The target is the HMA domain of rat copper-transporting ATPase 1: SAITFTIDGMHCKSCVSNIESALSTLQYVSSIVVSLENRSAIVKYNASLVTPEILRKAIEAVSPGQY

The starting antibody Fv has a heavy chain (HC) and a light chain (LC), each numbered sequentially: VH: EVQLQQSGAELARPGASVKLSCKASGYTSTYSYMQWVKQRPGQGLEWIGAIFPHNGETRYIQNFKGKATLTADKSSSTAYMQLSSLASEDSAVYYCARDELTETVVGMAYWGQGTSVTVSS VL: DIVMTQSPASLSMAIGEKVTIRCITSTDVLDELNWYQQKPGEPPKLLISEAKNLVPGVPSRFSSSGYGTDFVFTIENMLSEDVADYYCLQEGAPPYTFGGGTKLEIK

Co-folded model of the target and the binder:
Amino acid sequence: SAITFTIDGMHCKSCVSNIESALSTLQYVSSIVVSLENRSAIVKYNASLVTPEILRKAIEAVSPGQY
Amino acid sequence: EVQLQQSGAELARPGASVKLSCKASGYTSTYSYMQWVKQRPGQGLEWIGAIFPHNGETRYIQNFKGKATLTADKSSSTAYMQLSSLASEDSAVYYCARDELTETVVGMAYWGQGTSVTVSS
Amino acid sequence: DIVMTQSPASLSMAIGEKVTIRCITSTDVLDELNWYQQKPGEPPKLLISEAKNLVPGVPSRFSSSGYGTDFVFTIENMLSEDVADYYCLQEGAPPYTFGGGTKLEIK
């Protein structure tokens, strides 16, 4: 499954690294594509083992209050 | 549109190392994994691993740990694969590929032209 | 690592016939199975993603179905341009693994 998150607070390239690192530690995330231009991340994940809510919380934890 | 340009053919002796490159071009503000795939002559496809060039995070299949080293230079949009301790079984075409993740396409949609590596005694 | 069993290894079909290729995974990959076509001297081309989604521009005679561990790829009404090698790839969990491939030829 793939899901798109809008990350309005994502303004810098270091944000890209932090988001990838947070999501890649969830072993059920197989790929991501991050767009700074669109302030978005598309996440490919195993829906039987992880939920969109878990993914969203991992993104929010990178920079609390920016998601 | 993303285009992937791979480095030219390599001829190497057993025990040597080679470093292959894959340069991404096109109008893009996106960051994604670069995947690497091996294909021996007349044989099937074999996934090697992936790198997220922006931060250098890597993944490898067990068979290639210690054989392949993935690196990237994000300023030049180029990913690299170094193959060490070359042997005859390393003679193959090596592809780089990049993911597309849309509503209808989820997978390695962009491929380089391949780099041939020949290991000869 | 997830083991992929792709069958048959080779297949000869006449123009207009139906082609069927099967891919079995050692563990449940949900719908995270893709199909690739490769012609000689070319890189692989993605035809179908996530078990059933036809990539834009791919002819509708190509299709696939399956879920979990058992997947089927089909070409309705084979054409001469469909002569190629075909591969399944699981992307349910890294490391990704390819099936062994199917060589499709004209009878």

Every structure here is modeled, and every verdict on binding is a prediction drawn from those models rather than a measurement.

Where does the HC F52H mutant land relative to the starting design, the first parent sequence? Below it in predicted binding. In CDR-H2, F52 rests against target V16, E20 and I32. Histidine is smaller and more polar, so it may cover this largely hydrophobic patch less well, though the mutant has no reliable pose to confirm that.

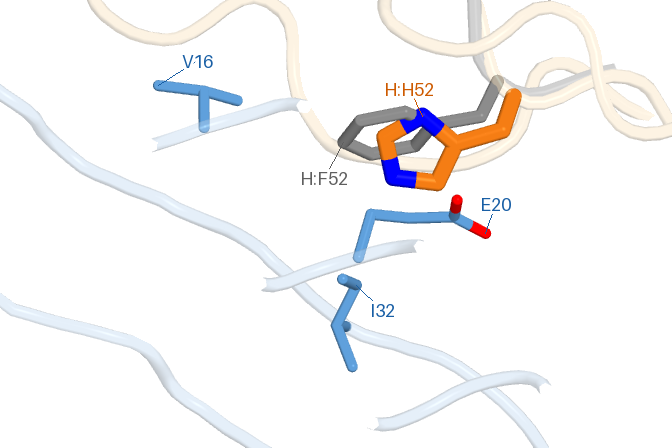
HC F52H is overlaid on the parent pose near target V16, E20 and I32, with the old side chain gray, the new one orange and the target residues blue. These views use one predicted model apiece and draw its polar contacts as dashes; a bond that most other predictions lack is treated as absent in the text.

Does HC Y31T raise binding? It doesn't; it is predicted to lower it. Y31 in CDR-H1 lies against target V16 and L36 and forms a backbone-to-backbone hydrogen bond with target V34. The new contacts are uncertain, but threonine probably cannot fill the space the ring leaves.

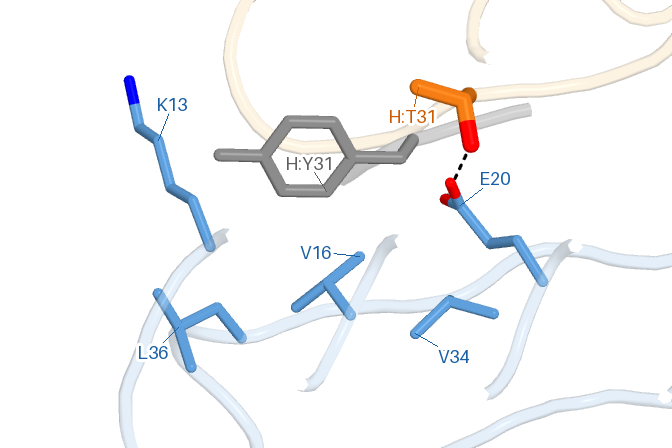
HC Y31T is shown near target V16, V34 and L36.

Are HC S32R and LC E32T together likely to hurt the interaction? Yes, they likely hurt it badly. HC S32 in CDR-H1 touches target V33, while LC E32 in CDR-L1 hydrogen-bonds to the backbone of target S1 and forms a salt bridge with target K44. Arginine may crowd the first site, and threonine removes the charge from the second. With no dependable pose and both changed at once, neither can be singled out.

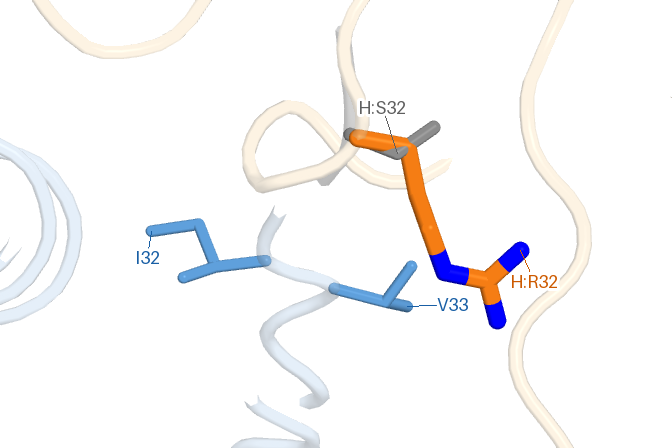
HC S32R is overlaid on the parent pose near target I32 and V33.

Is HC Y31S bad news for binding? Yes, predicted binding suffers. Serine could in principle keep the backbone bond to target V34, although the model cannot place it firmly. As with threonine, a hydroxyl on a short side chain seems no substitute for tyrosine against target V16 and L36.

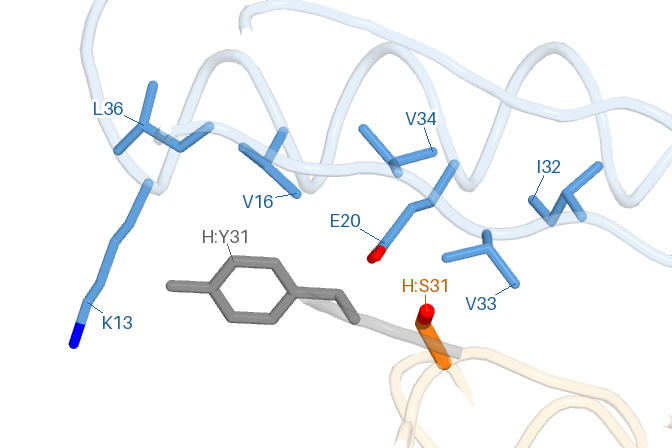
HC Y31S is shown near target V16, V34 and L36.

Where does LC L30W land relative to the parent sequence? Far below it, by prediction. L30 in CDR-L1 leans on target S48. The mutant settles into no clear binding mode, and a plausible reading is that the much larger indole finds no room beside this target loop.

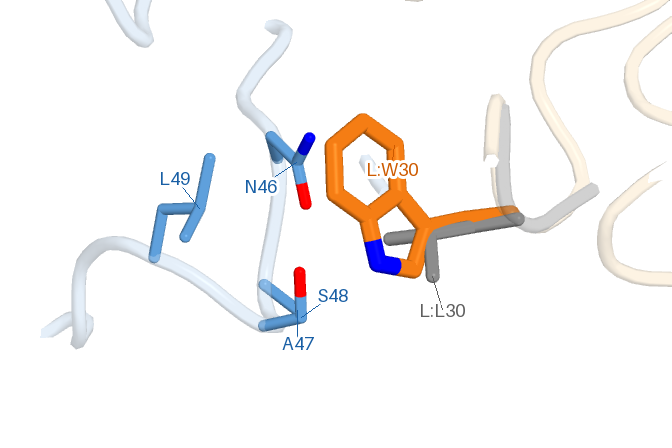
LC L30W is overlaid on the parent pose near target N46, A47, S48 and L49.

Does LC D31H strengthen binding? It doesn't; computed binding falls. D31 in CDR-L1 only grazes target S1, and the histidine's position is unresolved, so the contacts do not explain the loss.

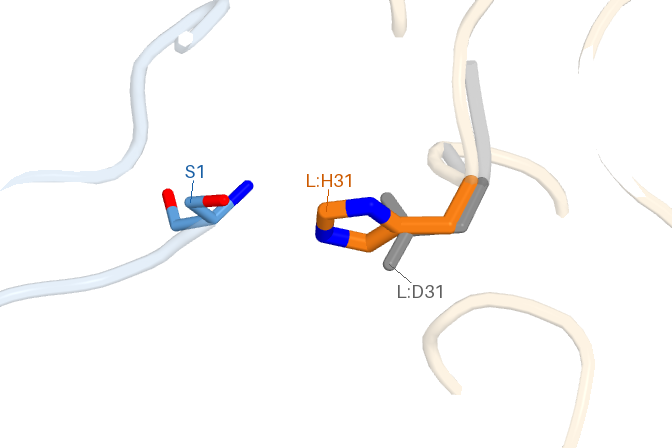
LC D31H is overlaid on the parent pose near target S1.

Would you expect HC Y31F to hurt the interaction? Yes, it likely does. Phenylalanine retains the ring that meets target V16 and L36 and lacks only the hydroxyl. That suggests the hydroxyl matters, but the reason is unclear: the parent's bond to target V34 uses the backbone, and the mutant's pose is uncertain.

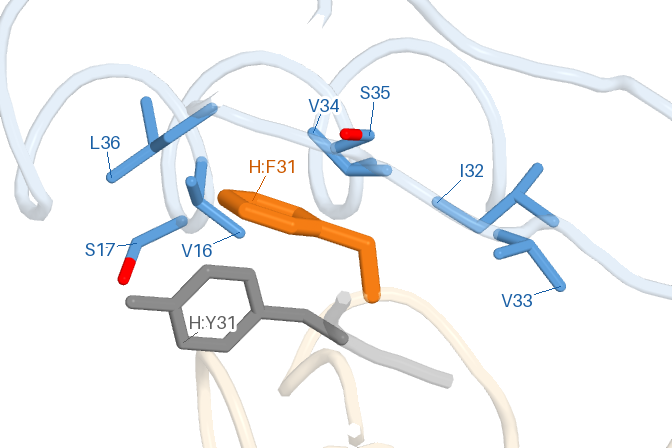
HC Y31F is overlaid on the parent pose near target V16, V34 and L36.

Is LC Y96L bad news for binding? Yes, modeled binding suffers greatly. Y96 in CDR-L3 sits against target S30 and hydrogen-bonds to its backbone. No trustworthy pose emerges for leucine, whose purely nonpolar side chain may be a poor neighbor for this polar spot.

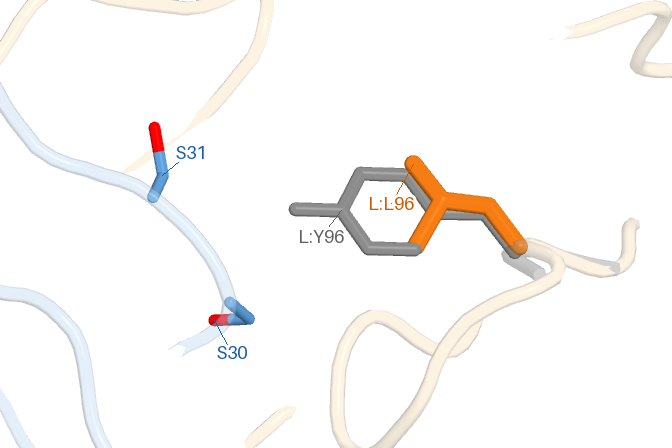
LC Y96L is overlaid on the parent pose near target S30 and S31.

Where does LC E91Y stand against the parent sequence? Far below it in the prediction. E91 in CDR-L3 forms a salt bridge with target K44. Tyrosine removes the negative charge and adds bulk, and without a firm pose either could account for the drop.

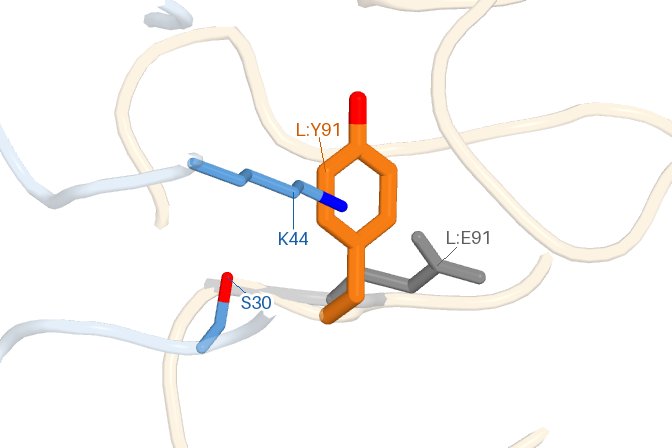
LC E91Y is overlaid on the parent pose near target S30 and K44.

Does LC E32Y raise binding? It doesn't; it lowers predicted binding sharply. E32 links the backbone of target S1 with the charged side chain of target K44. A large neutral ring probably fits this polar niche poorly, though where it sits remains unknown.

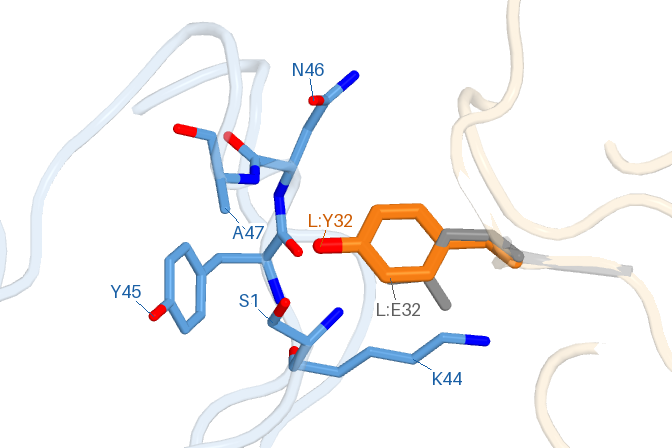
LC E32Y is overlaid on the parent pose near target S1, K44, Y45 and N46.

Is HC V106A likely to harm the interaction? Yes, it is expected to. V106 in CDR-H3 nestles against target K44. The mutant cannot be placed with confidence, but removing two methyl groups plausibly costs packing along the lysine's hydrocarbon stem.

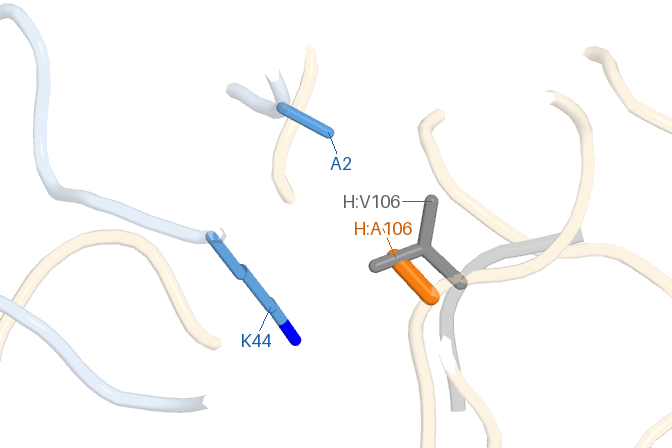
HC V106A is shown near target A2 and K44.

Does HC Y33R spell trouble for binding? Yes, predicted binding drops. Y33 in CDR-H1 hydrogen-bonds to target E20 and contacts target S31. Arginine might seem a natural partner for the glutamate, yet no convincing pose supports that pairing. The site may need the ring's shape as well as a hydrogen-bond donor.

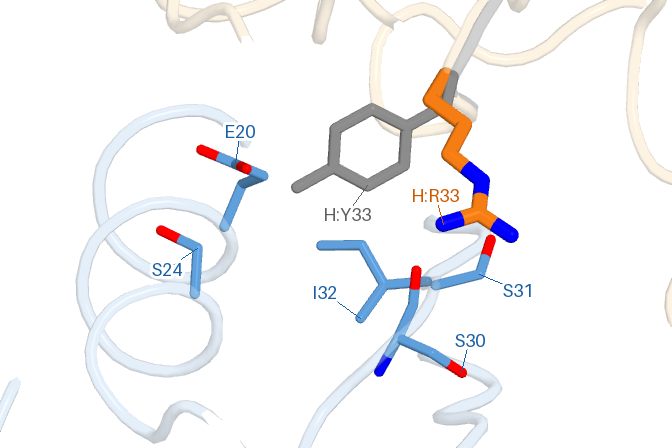
HC Y33R is overlaid on the parent pose near target E20, S31 and I32.

Where does LC Y96P land relative to the parent sequence? Far below it, as modeled. Proline cannot donate tyrosine's hydrogen bond to target S30, and the new arrangement is undetermined. Like leucine it is nonpolar, and it may also distort CDR-L3.

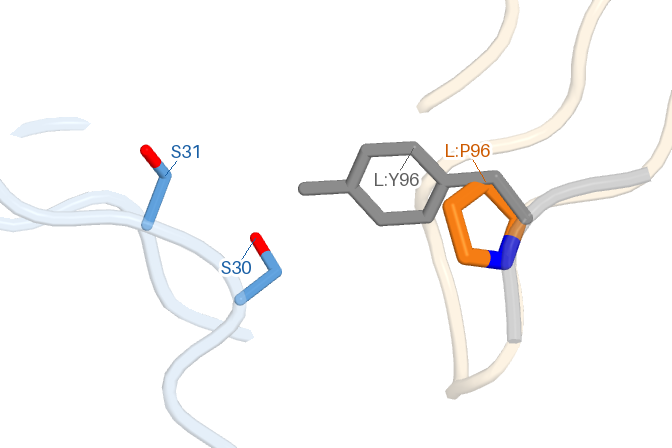
LC Y96P is overlaid on the parent pose near target S30 and S31.

Does LC V29N raise binding? It does in the prediction, and this mutant becomes the parent sequence. Neither residue at this CDR-L1 position keeps a steady contact with the target, so the effect is presumably indirect, perhaps through loop shape. LC E91 gains hydrogen bonds involving backbone atoms with target S30 and K44. Meanwhile, HC S29 loses its backbone bond to target L36, and LC E32 loses its salt bridge to target K44.

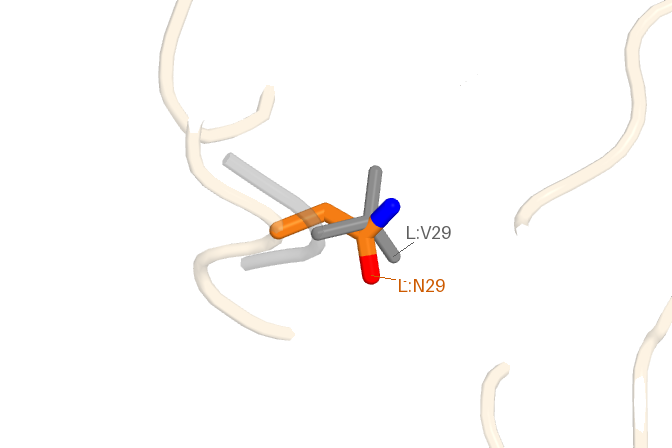
LC V29N is shown with no target residue close enough to draw.

Would HC Y31R be likely to hurt the interaction? Yes, it likely hurts it severely. In the new parent sequence, Y31 lies against target V16, V34 and L36 and keeps its backbone bond to V34. Arginine has no settled pose, and bringing a charge to this hydrophobic patch probably compounds the loss of tyrosine.

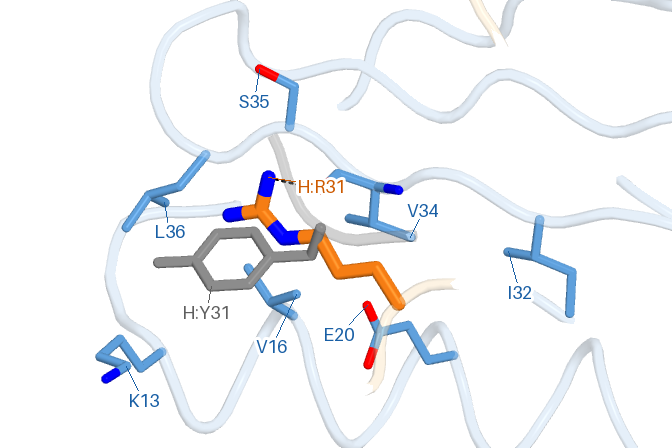
HC Y31R is shown near target V16, E20, V34 and L36.

Is the combination of HC E57H and LC L30G bad news for binding? No, good news: predicted binding rises, and both replacements join the parent sequence. HC E57 in CDR-H2 hydrogen-bonds to target S21 and S24 but sits near the like charge of target E20. Histidine instead touches E20 and hydrogen-bonds to it, plausibly relieving repulsion.

LC G30 gives up leucine's packing against target S48 and only brushes target N46 and S48. Elsewhere, LC E32 regains its salt bridge with target K44, HC V106 reaches target A2, and HC F52 takes over contact with target I32 from HC Y33. This mutant alone cannot divide the credit between its replacements.

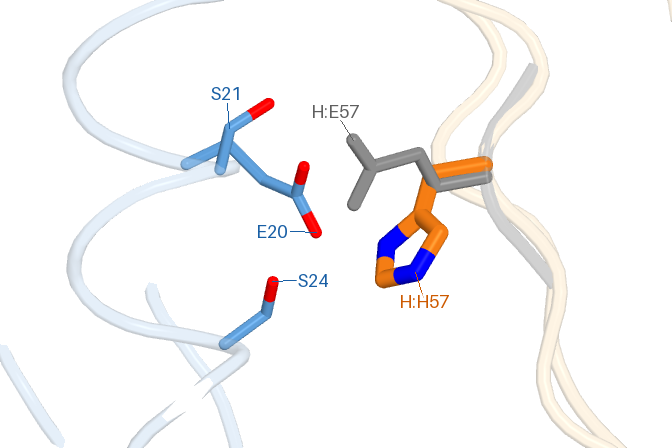
HC E57H is shown near target E20, S21 and S24.

Where does LC Y96Q land relative to the parent sequence? Above it in predicted binding, so it is carried forward. Glutamine only skims target S30, without tyrosine's hydrogen bond. LC G92 gains a backbone hydrogen bond with target N46, and contact with target I32 passes from HC F52 back to HC Y33. HC S32 leaves target V33, and LC E91 loses its bond to target S30.

Tyrosine's hydrogen bond is therefore dispensable here. Polarity may be what separates glutamine from leucine and proline, although those were tried in a different parent sequence.

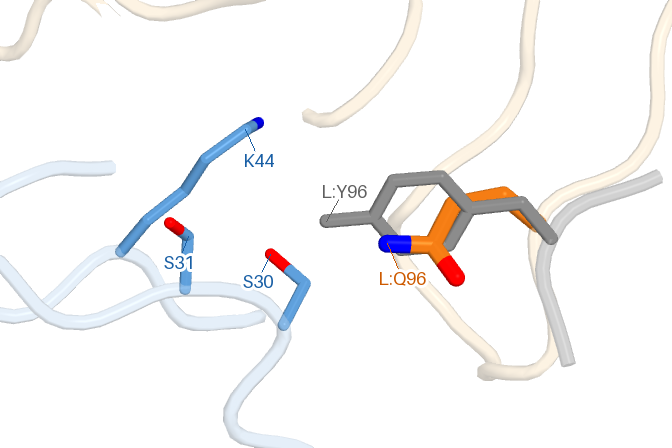
LC Y96Q is shown near target S30, S31 and K44.

Does LC G30L raise binding? It doesn't; predicted binding falls steeply, and glycine stays. Leucine again rests on target S48, and HC S32 recovers target V33. However, LC D28 loses its hydrogen bonds to target N46 and S48, and HC V106 loses target A2. This reversal isolates LC position 30 and suggests, in line with the tryptophan mutant, that bulk there keeps CDR-L1 from settling against the target loop.

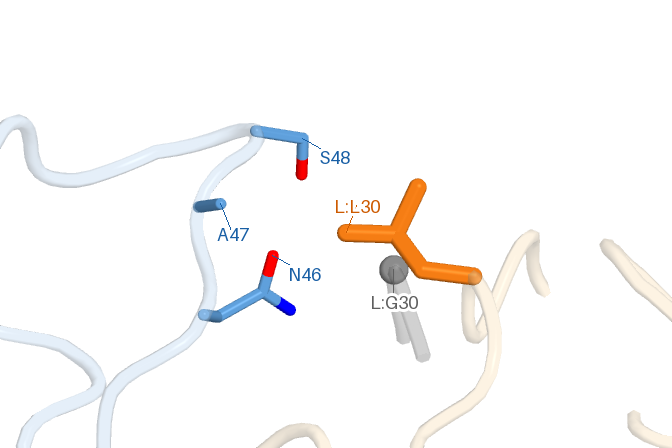
LC G30L is shown near target N46, A47 and S48.

The best design carries HC E57H with LC V29N, L30G and Y96Q, and is predicted to bind far better than the start: VH: EVQLQQSGAELARPGASVKLSCKASGYTSTYSYMQWVKQRPGQGLEWIGAIFPHNGHTRYIQNFKGKATLTADKSSSTAYMQLSSLASEDSAVYYCARDELTETVVGMAYWGQGTSVTVSS VL: DIVMTQSPASLSMAIGEKVTIRCITSTDNGDELNWYQQKPGEPPKLLISEAKNLVPGVPSRFSSSGYGTDFVFTIENMLSEDVADYYCLQEGAPPQTFGGGTKLEIK

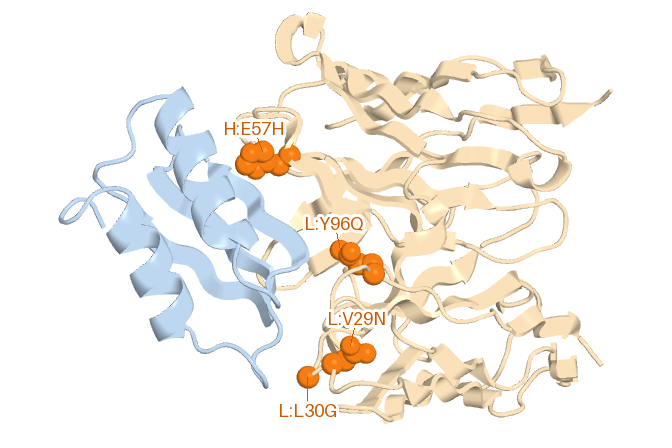
The final complex shows the target in pale blue and the binder in pale orange, with side chains that differ from the start as orange spheres.

For this target, the predictions favor HC aromatics over the helix and neighboring strand: Y31 against target V16, V34 and L36, F52 against target V16 and E20, and Y33 across target E20, S31 and I32. Target E20 is served by hydrogen-bond donors at HC Y33, N55 and H57, though the histidine is never tested alone. Target K44 is best met by the acidic LC E32 and E91, with the hydrophobic HC L101 and V106 alongside.

Near target N46 and S48, the models prefer glycine at LC position 30, apparently leaving LC D28 free to hydrogen-bond. They also favor asparagine at LC 29, aspartate at LC 31 and the polar glutamine at LC 96. They disfavor bulk at LC 30, leucine or proline at LC 96, tyrosine in place of the acids around target K44, a trimmed HC V106, and every replacement tried for the HC aromatics, even one as mild as Y31F.